Biochemist: The target is a bacterial HigA family addiction module antidote protein: MSIPNIHKREIPPTHPGEMLREDFMPDYHLPPTSLASALGVSRQTVHDLLKEKRAVTPLMALRLSRLFGNSPEFWSRAQQSRNLWESERQYFNDLDHIHPLTPQY

The starting nanobody is: ELQLVESGGGLVQAGGSLTVSCAASGRTISGFLMGWSRQAPGKERELVAVITIFGRAKYADTVKGRFTISRDNAKNTLYLQMNSLKPEDTAMYYCAAGDYYTGYLQYWGQGTQVTVSG

Folding the sequences together gives this model.
């Protein structure tokens, strides 16, 4: 039995901004200005988040968790997965120079 | 240990329709990102459709408007409705499941053959 290749992604991880825009806000009929008020942040902050130009920080994960009733870890894991995928693509040439160590037996 | 078994493949005339199914066992599919990939002879595997734990579907451009993915968590089954079939849709169709957050598809079925003639 072979070990699965857990580093090969079949699809890009969904940005938390896309999740918020497409999977959370519609269920509450929540426009961006109302979201900003509910979260206690600026309208520009919400705009950047929904355009996927701003990361979900730990504080934002806590705010979103309070508002939507899910765990802050939901948002943080989504952002971390997206960050890793973007960094892997951006820095592939740098990373390709790093090789695994061989254990000494 | 999630197990996936595809069925419903077969021979169909161009312009026709076909539904393929994927029965899951061992674990419920409700917490998984689910998807369909296909592989034609001599070609690389192509992700055709995915459906999130929230039920939101995404499709490859080559099948948009013609294919519909759906999940029935109560029956532990994934479906792909294929309409307006073309000869280029001929392939082995694979059911897959994976981690919603990361997009890794870790569990795969054995496949069901779809052949579109004419």
């Amino acid at each position: 039995m072979s070990i699965p290749n857990i580093h090969k992604r079949e699809i890009p991880p969904t940005h938390p901004g896309e999740m918020l825009r497409e999977d959370f806000m519609p269920d509450y009929h929540l426009p961006p200005t109302s979201l900003a008020s509910a979260l206690g942040v600026s309208r520009q902050t919400v705009h950047d988040l929904l355009k996927e130009k701003r990361a979900v920080t730990p504080l934002m994960a806590l705010r979103l968790s309070r508002l939507f009733g899910n765990s802050p870890e939901f948002w943080s894991r989504a952002q971390q997965s997206r960050n890793l995928w973007e960094s892997e693509r951006q820095y592939f040439n740098d990373l390709d120079h790093i090789h695994p160590l061989t254990p000494q037996y | 240990e999630l197990q996936l078994v595809e069925s419903g493949g077969g021979l169909v005339q161009a312009g026709g329709s076909l539904t393929v199914s994927c029965a899951a066992s061992g674990r419920t599919i409700s917490g998984f990102l689910m998807g369909w990939s296909r592989q034609a002879p001599g070609k690389e595997r192509e992700l055709v459709a995915v459906i999130t734990i929230f039920g939101r579907a995404k499709y490859a451009d080559t099948v948009k408007g013609r294919f519909t993915i759906s999940r029935d968590n109560a029956k532990n089954t994934l479906y792909l409705q294929m309409n307006s079939l073309k000869p280029e849709d001929t392939a082995m169709y694979y059911c897959a499941a994976g981690d919603y957050y990361t997009g890794y598809l870790q569990y795969w079925g054995q496949g069901t053959q779809v052949t579109v003639s004419g």

How does it sit?

Structural biologist: The structures and effects on binding are all computed, so they are plausible guesses rather than measurements. Numbering runs sequentially along each chain, with no antibody scheme. The nanobody's CDR2 and the CDR3 residues Y100 and Y101 lie against the target's helices. More of CDR3, with some framework, meets the target's N-terminal loop, where binder L33, L47 and V50 gather around target I11.

Biochemist: What does the substitution R56Y do?

Structural biologist: Binder R56, in CDR2, forms salt bridges with target E18 and D23 and rests against E22. Tyrosine is predicted to be strongly deleterious. No reliable pose emerges, but this acidic patch probably needs a positive partner.

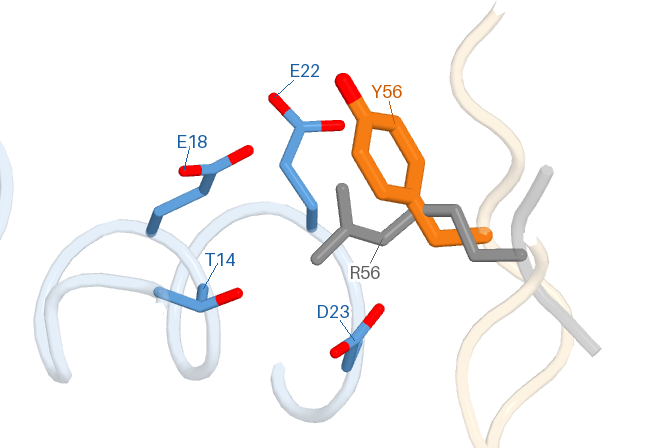
R56Y near target E18, E22 and D23, with the old side chain gray, the new one orange and target residues blue. In every panel, a dashed line is a polar contact in that particular model; the description keeps to bonds found in a majority of the models.

Biochemist: And Y100R, in CDR3?

Structural biologist: Y100 lies against target M19. Predicted binding is weaker with arginine. Its placement is uncertain, though a charge presumably suits methionine less well than a ring does.

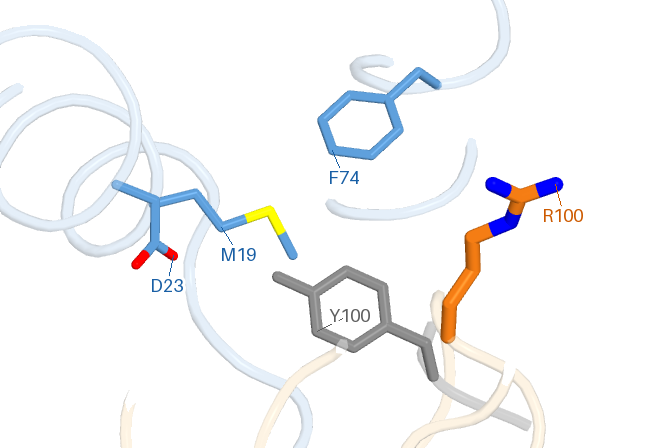
Y100R beside target M19, D23 and F74.

Biochemist: What about F54R, in CDR2?

Structural biologist: F54 nestles against target D23, F24 and F74. Arginine is expected to reduce affinity. The pose is unresolved, but the target's two phenylalanines likely prefer a hydrophobic neighbor.

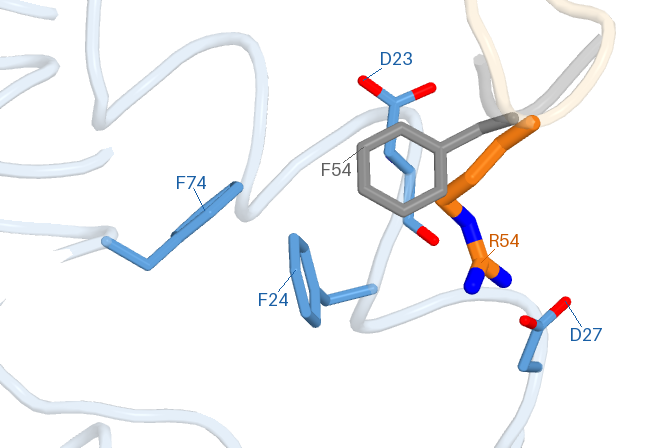
F54R laid onto the earlier design's pose, with target D23, F24, D27 and F74.

Biochemist: How does R56N fare?

Structural biologist: It replaces the arginine bridging target E18 and D23, and is predicted to diminish binding sharply. Without a dependable pose, I can only infer that short, neutral asparagine cannot serve both carboxylates.

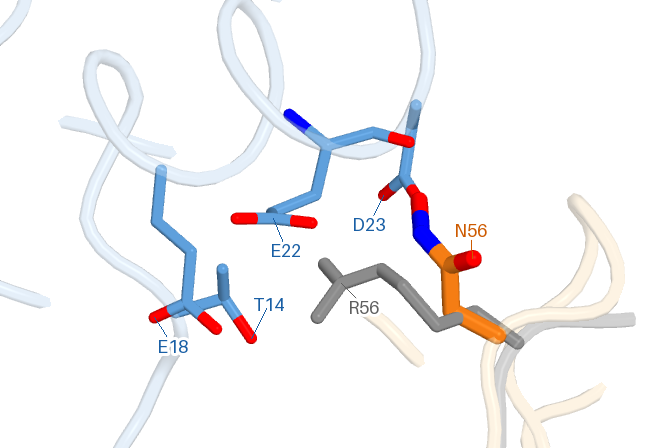
R56N with target E18, E22 and D23.

Biochemist: And Y101F, in CDR3?

Structural biologist: Y101 sits against target F74, R77 and A78. Removing its hydroxyl is predicted to be beneficial, making this candidate the current lead. F101 keeps those contacts and adds target M19, suggesting that this helical surface favors a less polar ring.

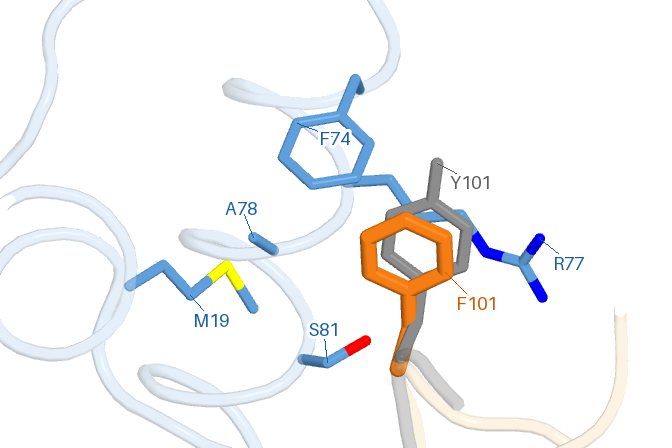
Y101F among target M19, F74, R77 and A78.

Biochemist: With F101 carried forward, what does F54M do?

Structural biologist: The ring against target D23, F24 and F74 gives way to a flexible chain, and predicted binding is weaker. Methionine touches the same residues, and binder R56 adds packing against target D23. A flat, rigid ring may simply fit better.

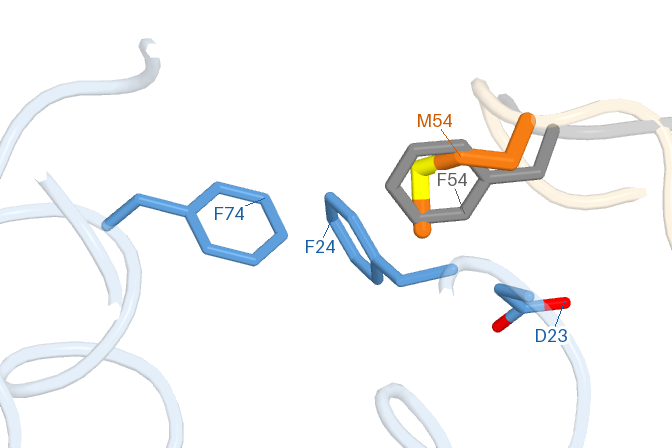
F54M against target D23, F24 and F74.

Biochemist: What about F54V, L105H and Q106T together?

Structural biologist: F54 meets target D23, F24 and F74. In CDR3, L105 touches target E10, while Q106 has no steady partner. The combination is expected to reduce affinity greatly. It gives no trustworthy pose; valine may be too short, but no single substitution can be blamed.

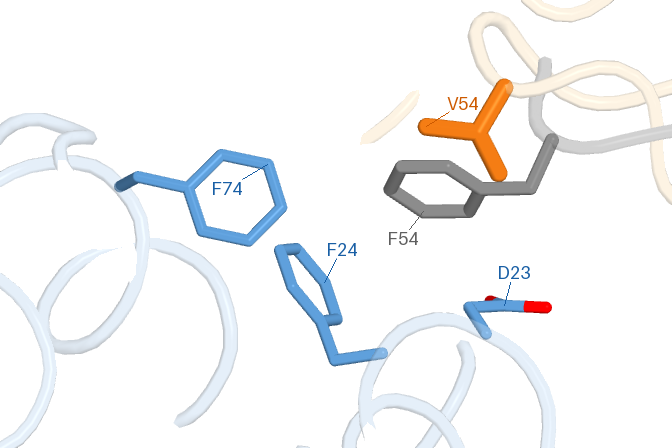
F54V with target D23, F24 and F74.

Biochemist: And F54Y, R56H and Q106T?

Structural biologist: This changes the same ring and the same unengaged glutamine, plus the arginine paired with target E18 and D23. Predicted binding is far weaker. Y54 retains the ring's contacts, T106 stays unengaged, and binder Y100 gains target F74. H56 touches target E22 and hydrogen-bonds to E18, but the salt bridges disappear, which is the likeliest cause given the other substitutions there.

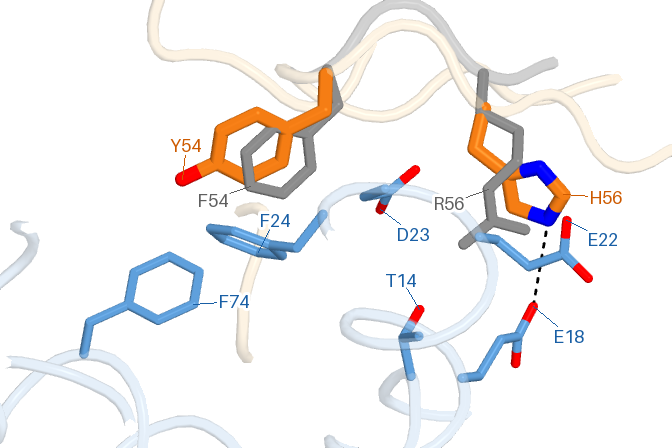
R56H and F54Y with target E18, E22, D23, F24 and F74.

Biochemist: What happens with F101W?

Structural biologist: F101 contacts target M19, F74, R77 and A78. Tryptophan is predicted to be deleterious. It keeps those partners and adds a backbone hydrogen bond with target S81, but binder W108 loses target E10. Accommodating the larger ring may carry a cost elsewhere.

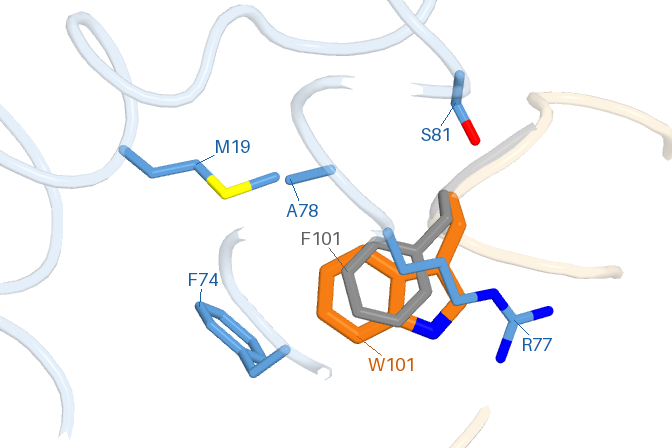
F101W among target M19, F74, R77, A78 and S81.

Biochemist: And Y104K, in CDR3?

Structural biologist: Y104 lies along target H7, K8 and R9. Lysine is predicted to boost binding, and this candidate becomes the current lead. K104 only grazes target R9 and E10, but the pose shifts. Binder Y59 and G103 form backbone hydrogen bonds with target I3 and I11, respectively, and binder K58 reaches target M1. Meanwhile, binder R45 loses its salt bridge to target E10, F101 its contact with target M19, and T102 its hydrogen bond to target R9. The benefit probably comes from the new backbone pairing more than from lysine's own contacts.

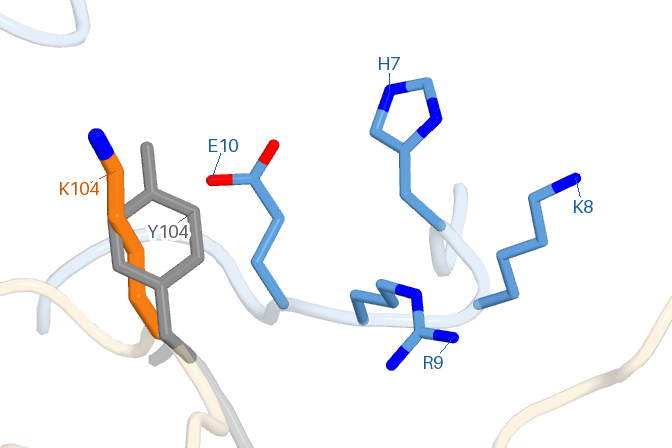
Y104K beside target H7, K8, R9 and E10.

Biochemist: With F101 and K104 in place, what does T102V do?

Structural biologist: T102, in CDR3, just brushes target I11, P13 and S81. Valine is expected to reduce affinity. It touches them just as lightly, but the pose moves, breaking backbone bonds from binder Y59 to target I3 and binder L105 to target R9. Threonine's hydroxyl may help maintain the loop's shape.

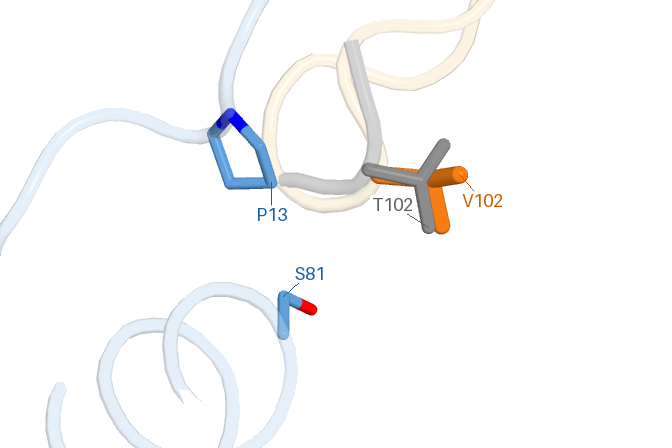
T102V near target P13 and S81.

Biochemist: And its neighbor, G103L?

Structural biologist: G103 pairs its backbone with that of target I11. Leucine is predicted to be highly deleterious. Its side chain meets target I11 and P12 in a shifted pose. Despite some new contacts elsewhere, that backbone bond is gone, as is binder Y59's bond to target I3. Glycine probably permits a close approach that leucine obstructs.

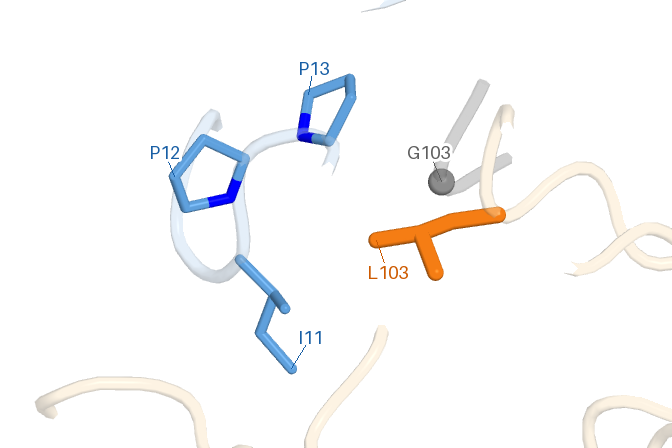
G103L with target I11, P12 and P13.

Biochemist: How about F54H?

Structural biologist: F54 still rests on target D23, F24 and F74. Histidine is predicted to diminish binding. It loses target F74, perhaps because its ring is smaller and more polar.

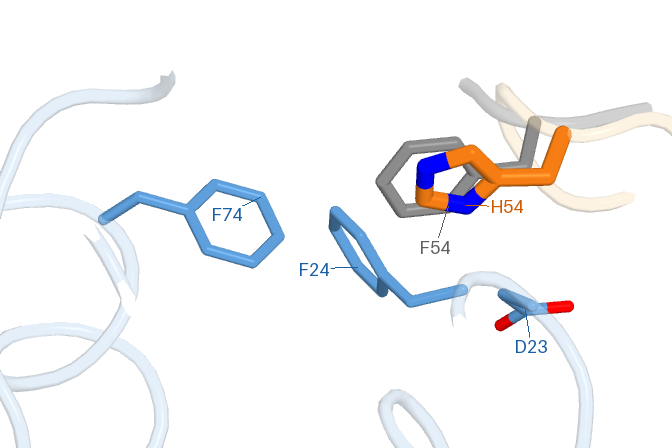
F54H near target D23, F24 and F74.

Biochemist: What do F54R, F101Y and L105R do together?

Structural biologist: Both phenylalanines touch target F74 and nearby helical residues, while L105 lies against target R9 and bonds to its backbone. Predicted binding is much weaker. No pose is convincing, but arginine at 54 and tyrosine at 101 each trail phenylalanine in single comparisons, so both plausibly contribute.

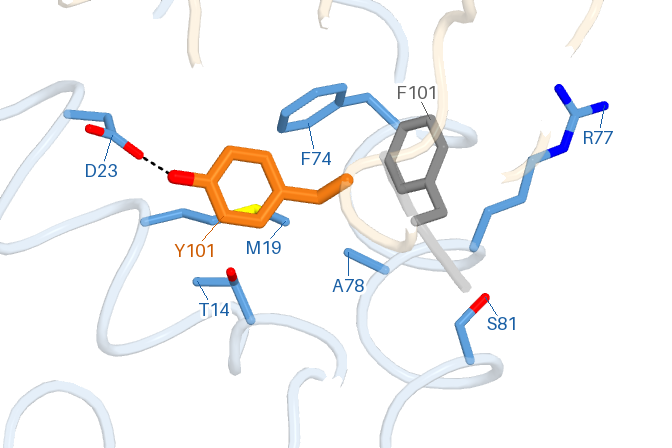
F101Y with target M19, F74, R77 and A78.

Biochemist: And F54R, T102N and L105Q?

Structural biologist: F54 meets the target's aromatic patch, T102 skims target I11, P13 and S81, and L105 holds target R9. This candidate is expected to reduce affinity substantially. Its placement is uncertain; losing the ring likely matters, but the effects cannot be separated.

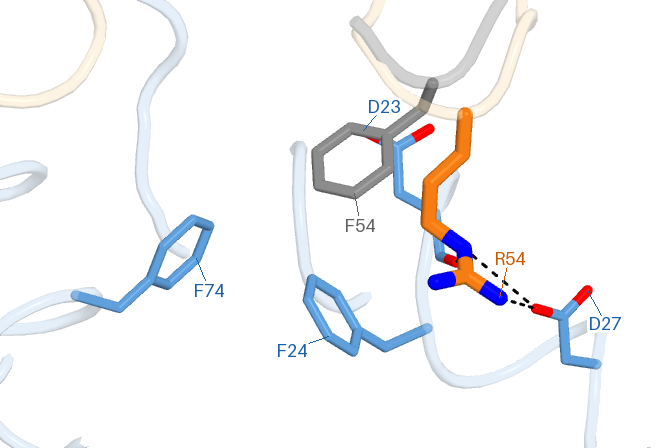
F54R with target D23, F24, D27 and F74.

Biochemist: What about T102W?

Structural biologist: Threonine has only those light contacts with target I11, P13 and S81. Tryptophan is predicted to diminish binding greatly. It presses against target R9, S81 and L84 and makes a backbone hydrogen bond with R9. However, the pose shifts: binder G103 and L105 engage target E10, and the backbone bonds from binder Y59 to target I3 and binder L105 to target R9 vanish. As with valine, disrupting that pairing seems costly.

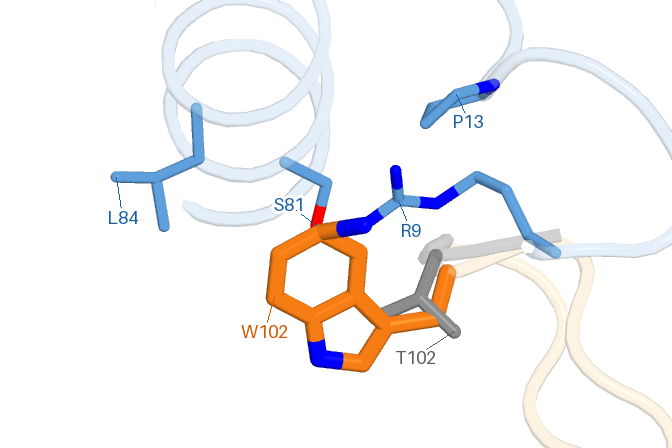
T102W among target R9, P13, S81 and L84.

Biochemist: And F101L?

Structural biologist: F101 now touches target F74, R77 and A78. With leucine, predicted binding is weaker. Those partners remain, but binder L105 loses its backbone bond to target R9. Leucine may fill the site less well, although the contacts do not explain that distant loss.

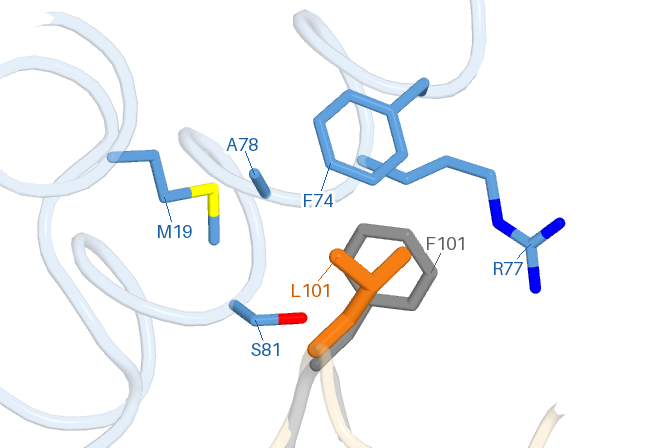
F101L beside target F74, R77 and A78.

Biochemist: What do Y59R, Y100F and Q106D do?

Structural biologist: Y59, in CDR2, pairs its backbone with target M1 and I3, Y100 touches target M19, and Q106 has no lasting contact. Together the substitutions are expected to enhance affinity, so this becomes the current lead. R59 preserves the backbone bonds, F100 touches target T14 as well as M19, and D106 remains unengaged. Binder F54 also gains target M19. Closer nonpolar packing is a plausible reason, but no candidate isolates any of these substitutions.

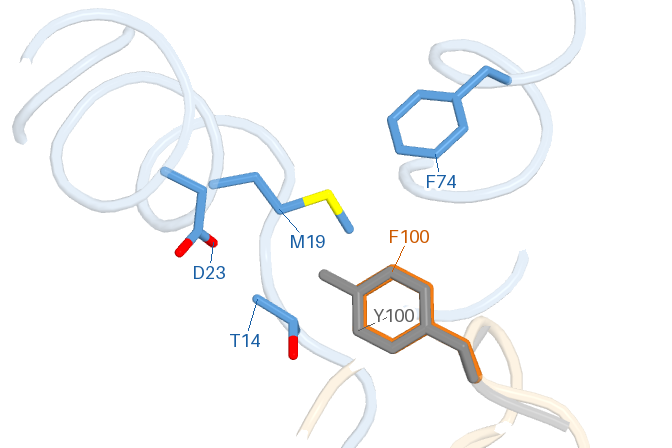
Y100F with target T14, M19, D23 and F74.

Biochemist: Which candidate is best overall?

Structural biologist: That one, carrying Y59R, Y100F, Y101F, Y104K and Q106D. Its interface is confidently modelled, and predicted binding is far stronger than at the start. Its sequence is: ELQLVESGGGLVQAGGSLTVSCAASGRTISGFLMGWSRQAPGKERELVAVITIFGRAKRADTVKGRFTISRDNAKNTLYLQMNSLKPEDTAMYYCAAGDFFTGKLDYWGQGTQVTVSG

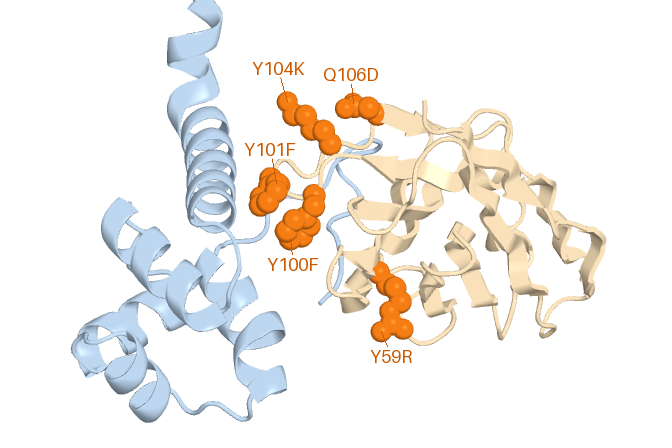
The whole final complex, with the target pale blue, the binder pale orange and side chains that differ from the start as orange spheres.

Biochemist: So what does this target want from a binder?

Structural biologist: Against the helices, the predictions favor arginine at binder position 56, joined by K58, facing the target's acidic patch at E18 and D23. They favor phenylalanine at binder positions 54 and 101 around target F74. Phenylalanine also fits at 100, though that evidence comes from a combination.

Along the target's N-terminal loop, they favor backbone pairing through binder positions 59, 103 and 105, supported by threonine at 102, glycine at 103 and lysine rather than tyrosine at 104. They argue against removing the charge at 56, putting arginine at 54 or 100, resizing the ring at 101, or placing hydrophobic side chains at 102 or 103, even when that adds contacts.